# A minibinder against a probable 6-phosphogluconolactonase

The binder covers an exposed strand near the N-terminus of a probable 6-phosphogluconolactonase from a flowering plant, along with neighbouring helices and loops. All structures and effects described here come from computer modelling and may not reflect real binding.

Target sequence: MEKKRWESEGEVRFFESSEELSTGLADYVHHVSESALSERSSFSLALSGGDIPERLGKLARLPYLRTVEWSKWHLFWAEENVVPKRHPDSFYMQAKHHFISKVPIQPAHVVPACHETPGEAAADRYEFSIRQQVKDRTVPASPSSDCPRFDLVLLSLGPRSQVSSLHTDHPVLLEGSQWVAPVSVPGEQRERLTFTLPVINAAANVAIVASGSDVASAFREAMVDQSPMASSPARMIRPADGKLVWFVDAGAASLFSCGGTTASASGESDLMRSACM

Starting binder, 75 residues: MRRSYEARFAFIIDDKEVRVRARLDVLRDDDGRVRPSATVSLEALPGDTDIIFSAEASAGSGRFSFTLKFYRLRD

A model of the two together, with the target as the first chain:
């Protein structure tokens, strides 16, 4: 008779504001880094674009600036625009401006995506760089696959239900062997590189940030009723041997609280404000 | 003096409906300091024994958050 056990499937942390979310996220990233470094000599962190680098700016403040073991942090990107490295739309450049330049991470431990070649070649070169990090044991291999097992992958949920550069119904969602793939987004003149689902789902920790009312429909689709389960890329984020944590503010959760929530500043009794669609 | 805030959420996680009630009580003591106290409770749970949910609240430094955790029974 095989022994059954309760296993964590996920966690959703709710915050009243984007500012409180950023504070909670910074504390979480610090905690994950300490846990990883208690077992190994490196902490590997994969970043997304959008507001992720700005939110990490809180780590450049005390007490984190002086307590984090920055020399053991290794940075990667879960997505990147195929543009020159110094282009204003480069996610590497955005992370440098908002985070990397403010903390003593060793430059040799920053592993940017390839910026100088067409998308397929850029994906191949970035994947090769990641393979060297696995060979050097900076990033361990997943116990259930050959994929790199990043300690933490930080993702943002987009208004069209995208995470990283994985979009609803895009063929890249079926990619099972490549770690990095080029994608074209309709209405954009350039390609992006993205981690594939096998890589994201091989991570030890995945955190998805959903902030603001413009992602409320996407968050509802990812978590709740009425939508087909297969249509949201965020629903496909299921770490095989890892933990998933959602960081959600009131704006992103505004479609969950129907009919029973109000908030006021009056004296005797108040109800939290919510929106119902 | 005491103020109470309440929010209700309804989620469907893996085809199971979970309803959460989060309550924040803010107490003003005699010297005018404000001390938040928070609770979270599950109002509706699926009857399925393969998934359980827990909810907890955190309040500190003038901030309030709550966490919903879910677990699956595995072989």
């Amino acid at each position: 008779m095989e022994k059954k056990r309760w296993e964590s499937e996920g966690e959703v942390r709710f915050f009243e504001s984007s500012e409180e979310l950023s504070t909670g996220l910074a504390d979480y990233v610090h905690h994950v880094s300490e846990s990883a470094l208690s077992e190994r000599s490196s902490f590997s962190l994969a970043l997304s674009g959008g507001d992720i680098p700005e939110r990490l700016g809180k780590l450049a403040r005390l007490p984190y600036l002086r307590t984090v073991e920055w020399s053991k942090w290794h940075l990667f990107w879960a997505e990147e625009n195929v543009v020159p490295k110094r282009h204003p739309d480069s996610f590497y450049m955005q992370a440098k401006h908002h985070f990397i330049s403010k903390v003593p991470i060793q430059p040799a431990h920053v592993v940017p995506a390839c910026h100088e070649t067409p998308g397929e070649a850029a994906a191949d070169r970035y994947e090769f760089s990641i393979r060297q990090q696995v060979k050097d044991r900076t990033v361990p291999a997943s116990p259930s696959s050959d994929c790199p097992r990043f300690d933490l992958v930080l993702l943002s949920l987009g208004p069209r239900s995208q995470v990283s550069s994985l979009h609803t119904d895009h063929p890249v969602l079926l990619e099972g062997s490549q770690w990095v793939a080029p994608v074209s987004v309709p209405g954009e003149q350039r390609e992006r590189l993205t981690f594939t689902l096998p890589v994201i789902n091989a991570a030890a920790n995945v955190a998805i940030v959903a902030s603001g009312s413009d992602v409320a429909s996407a968050f509802r689709e990812a978590m709740v009723d009425q939508s087909p389960m297969a249509s949201s890329p965020a629903r496909m984020i299921r770490p095989a041997d890892g933990k998933l944590v959602w960081f959600v503010d009131a704006g992103a959760a505004s479609l969950f609280s129907c009919g029973g929530t109000t908030a006021s500043a009056s004296g005797e009794s108040d109800l939290m404000r919510s929106a119902c669609m | 003096m005491r103020r109470s805030y309440e929010a209700r959420f309804a989620f469907i996680i893996d085809d199971k409906e979970v309803r959460v009630r989060a309550r924040l009580d803010v107490l003003r003591d005699d010297d005018g300091r404000v001390r938040p106290s928070a609770t979270v409770s599950l109002e509706a749970l699926p009857g399925d024994t393969d998934i359980i949910f827990s909810a907890e609240a955190s309040a500190g430094s003038g901030r309030f958050s709550f966490t919903l955790k879910f677990y699956r029974l595995r072989d």

Every change is made in the binder, on the best design so far.

## The binder's first and fifth strands

Q: What would you expect from Phe9Thr, Thr67Trp and Leu73Gly together?

A: Weaker binding, probably. Phe9 rests on target Phe256, Thr67 on target Glu11 and Arg13, and Leu73 on target Lys4, Arg5 and Trp6. The variant has no reliable placement, so lost hydrophobic contact and crowding by tryptophan are only possible causes.

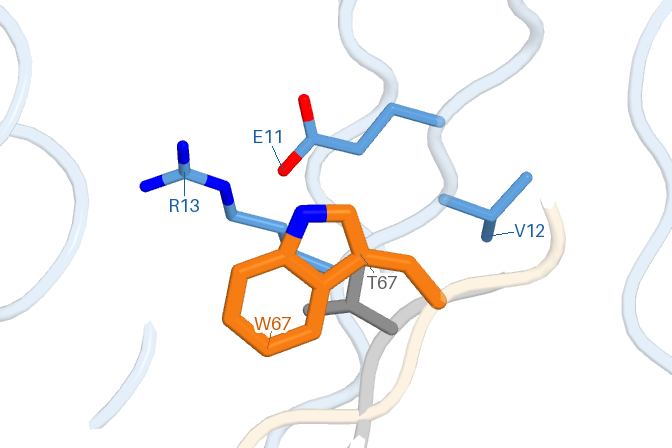
Thr67Trp near target Glu11, Val12 and Arg13, with the old side chain gray, the new one orange and target residues blue. The close-ups each come from a single predicted structure, whose polar contacts are dashed; the text counts only contacts that most of the models share.

Q: Does the variant with Tyr5Ile, Arg8Tyr, Thr49Val and Arg63Lys gain or lose predicted affinity?

A: It loses predicted affinity. Tyr5 lies against target Met272 and Arg63 against target Glu20, while Arg8 and Thr49 only graze the target. Again the complex is too uncertain to show new contacts, and the starting design stays.

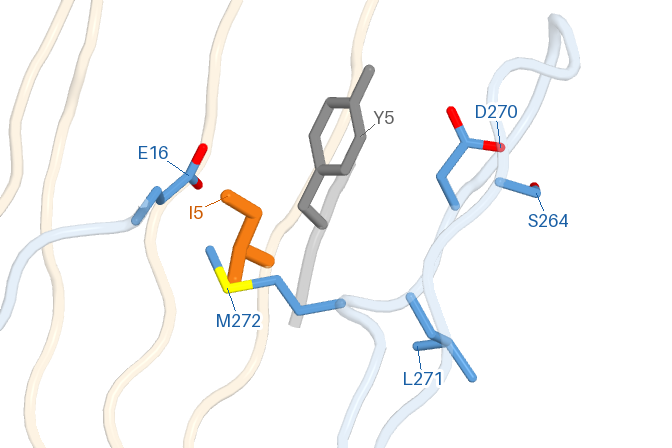
Tyr5Ile, overlaid on the earlier pose, with target Glu16, Leu271 and Met272.

Q: In which direction do Glu6Asp, Ala7Leu and Tyr71Gly shift predicted affinity?

A: Sharply upward, and all three are carried forward. Asp6 gains a backbone hydrogen bond to target Phe256, and Leu7 packs against that ring, where alanine had no lasting contact. Gly71 gives up tyrosine's packing on target Trp6, Glu7 and Ser8. The binder shifts, bringing Tyr5 onto target Phe14 and Ala250. Leucine plausibly suits this aromatic surface, though no change is tested alone.

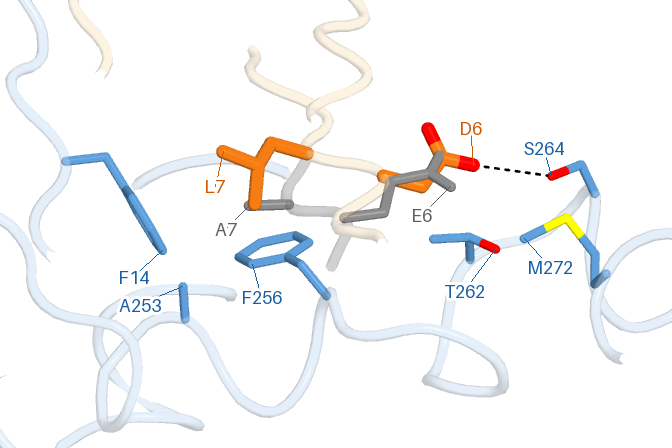
Glu6Asp and Ala7Leu near target Phe14, Ala253 and Phe256, with the old binder overlaid on the new pose.

## Around target Val12 and Phe14

Q: Is the variant with Tyr5Lys, Arg8Leu, Leu68Ala and Phe70Val an upgrade or a downgrade?

A: A predicted downgrade. Ala68 and Val70 keep their backbone hydrogen bonds but stop packing on target Val12 and Glu9, respectively. As the binder shifts, Lys5 still meets target Phe14 but leaves Ala250, and Leu8 loses arginine's hold on target Val224. Strand pairing seems to need side-chain support.

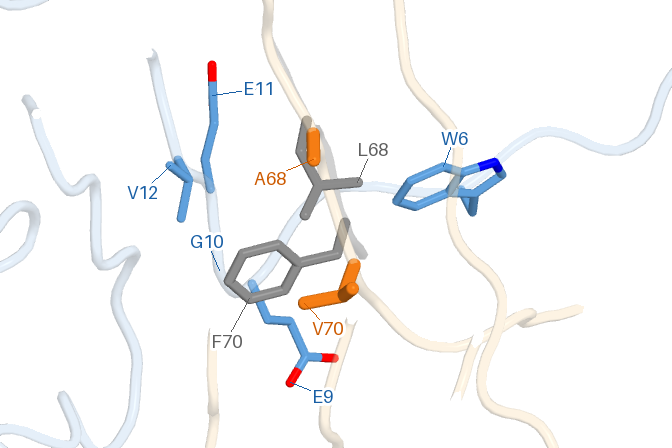
Phe70Val and Leu68Ala beside target Trp6 and Glu9 through Val12.

Q: In short, what is the expected effect of Asp6Gly, Phe9Trp and Phe66Leu?

A: They are expected to diminish binding greatly. Gly6 loses the backbone bond to target Phe256. Leu66 keeps its bond to target Phe14 but no longer packs there. Trp9 stays on target Met223, trading Val12 for Phe14 and Phe256. The binder moves and its Ala10 loses a backbone bond to target Met223, so the larger ring may be disruptive.

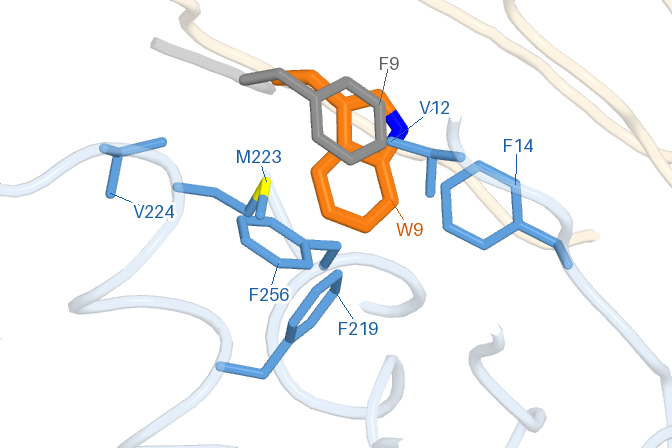
Phe9Trp among target Val12, Phe14, Phe219, Met223 and Phe256.

## Charged residues along the interface

Q: If the best design so far acquired Asp15Ser, Phe64Ile and Arg74Asn, which way would binding move?

A: Downward, most likely. Ser15 loses a salt bridge to target Arg238. Asn74 keeps its backbone bond to target Arg5 but loses the packing and salt bridge with target Glu7. Ile64 only skims target Phe14 and Glu16, where phenylalanine packed. The pose shifts, and the lost charge pairs may contribute to the decline.

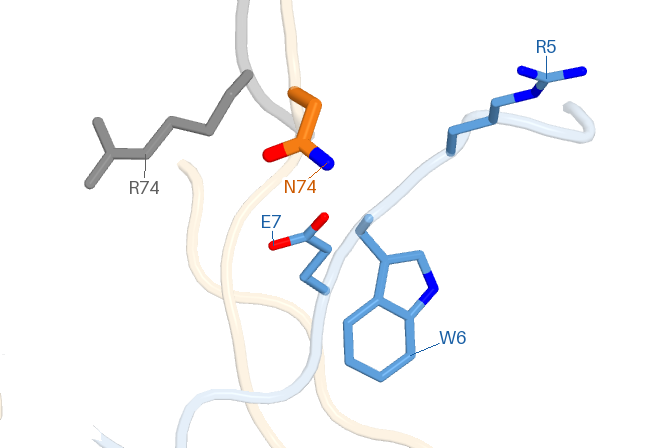
Arg74Asn beside target Arg5, Trp6 and Glu7.

Q: What would you expect from Ser4Glu, Ile12Met, Ser61Arg and Phe64Pro?

A: Stronger binding, probably, and all four are kept. Met12 lies on target Gln226, whereas isoleucine lay on Arg238. Pro64 retains target Glu16 but releases Phe14, and neither Glu4 nor Arg61 has a steady partner. These contacts hardly explain the gain. It may come from the shifted pose, in which binder Tyr5 hydrogen-bonds to target Glu16 and binder Phe9 reaches target Phe256.

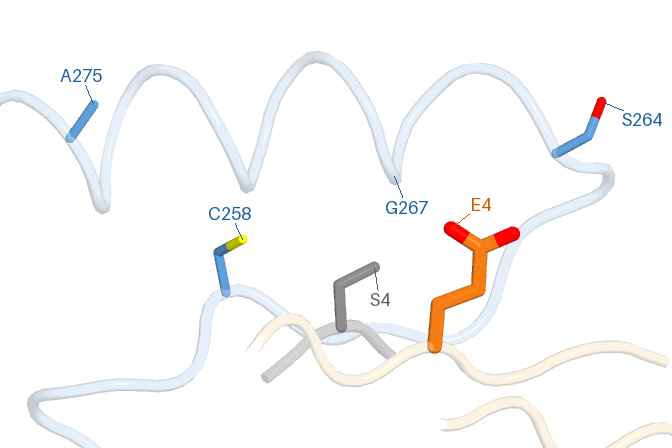
Ser4Glu with target Cys258, Ser264, Gly267 and Ala275.

Q: Does the variant with Arg8Asp, Glu17Leu, Ser54Thr and Lys69Arg gain or lose predicted affinity?

A: Neither; predicted affinity is about the same, and the changes are not kept. Arg69 adds a salt bridge to lysine's packing on target Glu11, while Leu17 loses the hydrogen bond and packing with target Gln226. Position 8 stays peripheral and position 54 has no steady contact. Gains and losses may cancel.

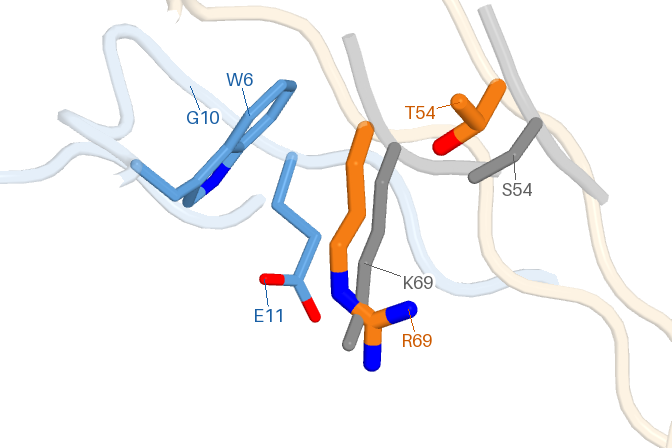
Lys69Arg and Ser54Thr with target Trp6, Gly10 and Glu11.

## Around target Met223 and Phe14

Q: In which direction do Tyr5His, Phe11Tyr and Ile13Val shift predicted affinity?

A: Steeply downward. Tyr5 packs on target Phe14 and hydrogen-bonds to Glu16, Phe11 rests on target Met223, and Ile13 has no regular partner. The variant cannot be placed with confidence. Histidine may fall short of tyrosine's reach, or the hydroxyl of Tyr11 may sit poorly by methionine.

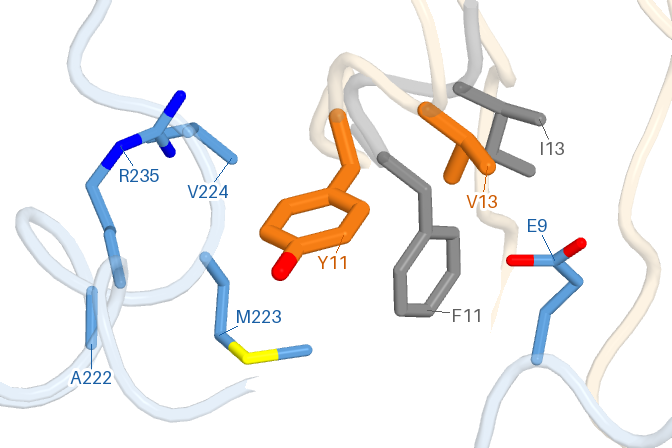
Phe11Tyr and Ile13Val, overlaid on the earlier pose, near target Met223, Val224 and Arg235.

Q: Is the variant with Arg8Glu, Gly60Arg and Phe66Met an upgrade or a downgrade?

A: A predicted upgrade, and all three are carried forward. Met66 preserves both the backbone bond and the packing with target Phe14, perhaps because it reaches farther than leucine. Glu8 stays peripheral, and Arg60 now brushes target Thr23, Asp27 and Tyr64. The gain may lie elsewhere: binder Glu4 and Ala10 form backbone bonds to target Gly259 and Met223, respectively.

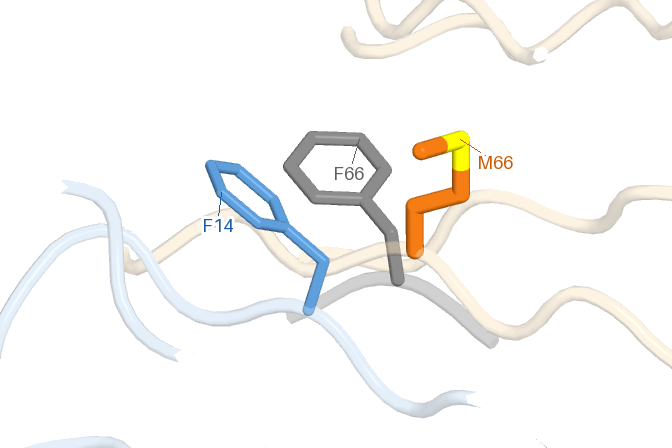
Phe66Met against target Phe14.

## The binder's ends and the target's N-terminal strand

Q: Briefly, what is the expected effect of Arg2Leu, Arg3Ala, Leu27Tyr and Arg74Tyr?

A: They are expected to diminish binding. Leu2 loses backbone bonds to target Thr261 and Thr262, and Ala3 loses the salt bridge to target Glu16. Tyr74 packs along target Arg5 to Glu7 but cannot pair with that glutamate's charge. Position 27 has no steady contact either way. The added packing apparently fails to offset these losses.

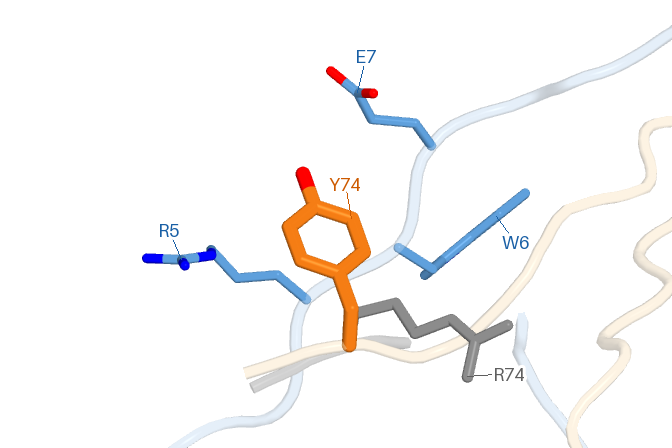
Arg74Tyr along target Arg5, Trp6 and Glu7.

Q: If the best design so far acquired Thr49Asp, Lys69Thr and Gly71Gln, which way would binding move?

A: Downward, most likely. Asp49 just grazes target Trp6, Thr69 still packs on target Glu11, and Gln71 adds packing on target Trp6 to Ser8. Binder Glu4 loses its bond to target Gly259, and binder Arg74 switches from target Glu7 to Glu9. Adding negative charge and removing positive charge may suit this acidic strand poorly.

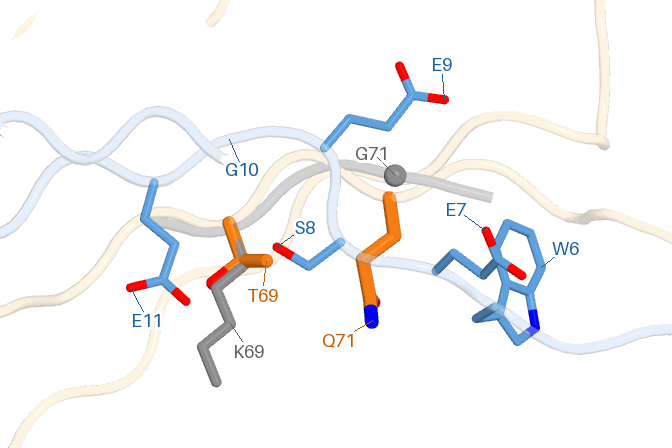
Gly71Gln and Lys69Thr along target Trp6 through Glu11.

Q: What would you expect from Phe70Gln, Arg72Lys and Asp75Glu?

A: Weaker binding, likely. Gln70 keeps its backbone bonds to target Glu9 and Gly10 but loses the ring's packing on them. Lys72 touches target Glu9 without arginine's salt bridge. Glu75 escapes the like charge of target Glu2 but loses the salt bridge to Lys4. The pose shifts, and even conservative swaps seem able to upset charge pairing.

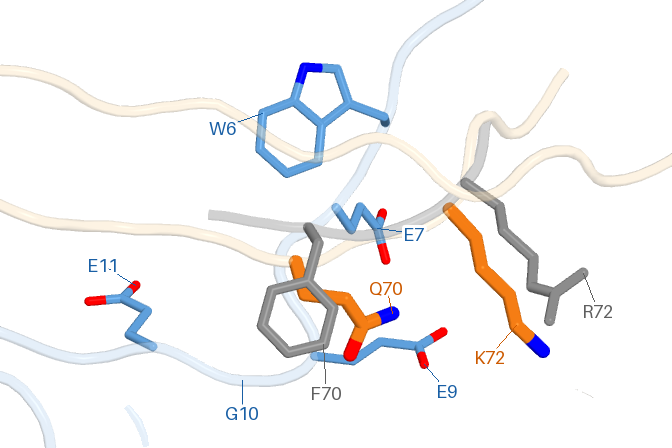
Phe70Gln and Arg72Lys near target Glu7, Glu9 and Gly10.

Q: Does the variant with Leu27Phe, Arg35Ala and Gly71Asp gain or lose predicted affinity?

A: It loses predicted affinity. Positions 27 and 35 have no steady target contact before or after. Asp71 packs on target Trp6 to Ser8, which glycine only skims, so the contacts do not explain the loss. Tyrosine, glutamine and aspartate all occur here in designs that trail a glycine counterpart, suggesting a preference for no side chain, although other changes always come along.

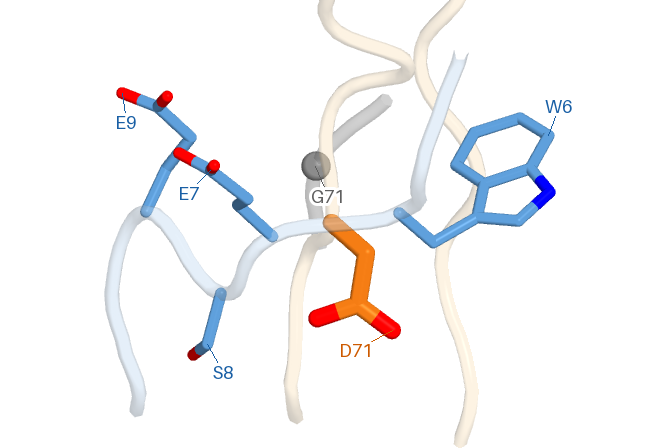
Gly71Asp beside target Trp6, Glu7, Ser8 and Glu9.

## What the target wants

The best design overall is predicted to bind far better than the start. It carries Ser4Glu, Glu6Asp, Ala7Leu, Arg8Glu, Ile12Met, Gly60Arg, Ser61Arg, Phe64Pro, Phe66Met and Tyr71Gly.

Final binder: MRREYDLEFAFMIDDKEVRVRARLDVLRDDDGRVRPSATVSLEALPGDTDIIFSAEASARRGRPSMTLKFGRLRD

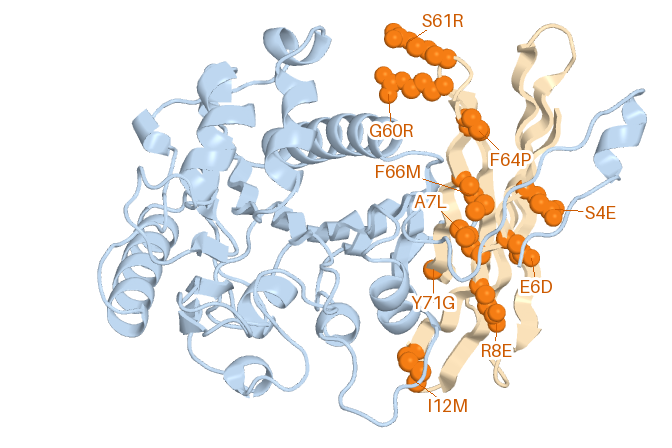
The final complex, with the target pale blue, the binder pale orange and changed side chains as orange spheres.

The predictions favor a binder that pairs its backbone with the target's strand from Arg5 to Phe14, through binder positions 66, 68, 70, 72 and 74. Side chains support that pairing: methionine or phenylalanine at 66 against target Phe14, leucine at 68, phenylalanine at 70 over target Glu9 and Gly10, and probably glycine at 71.

On the binder's first strand, they favor Tyr5, Leu7, Phe9 and Phe11 covering the hydrophobic patch of target Phe14, Phe219, Met223 and Phe256. Binder arginines at 3, 63, 72 and 74 complement target Glu16, Glu20, Glu9 and Glu7, respectively, and binder Asp75 pairs with target Lys4.

The predictions argue against replacing the aromatics at binder positions 5, 9, 11 and 70, breaking those salt bridges, or filling position 71 merely to add contact. Since every variant combines changes, each preference remains an inference.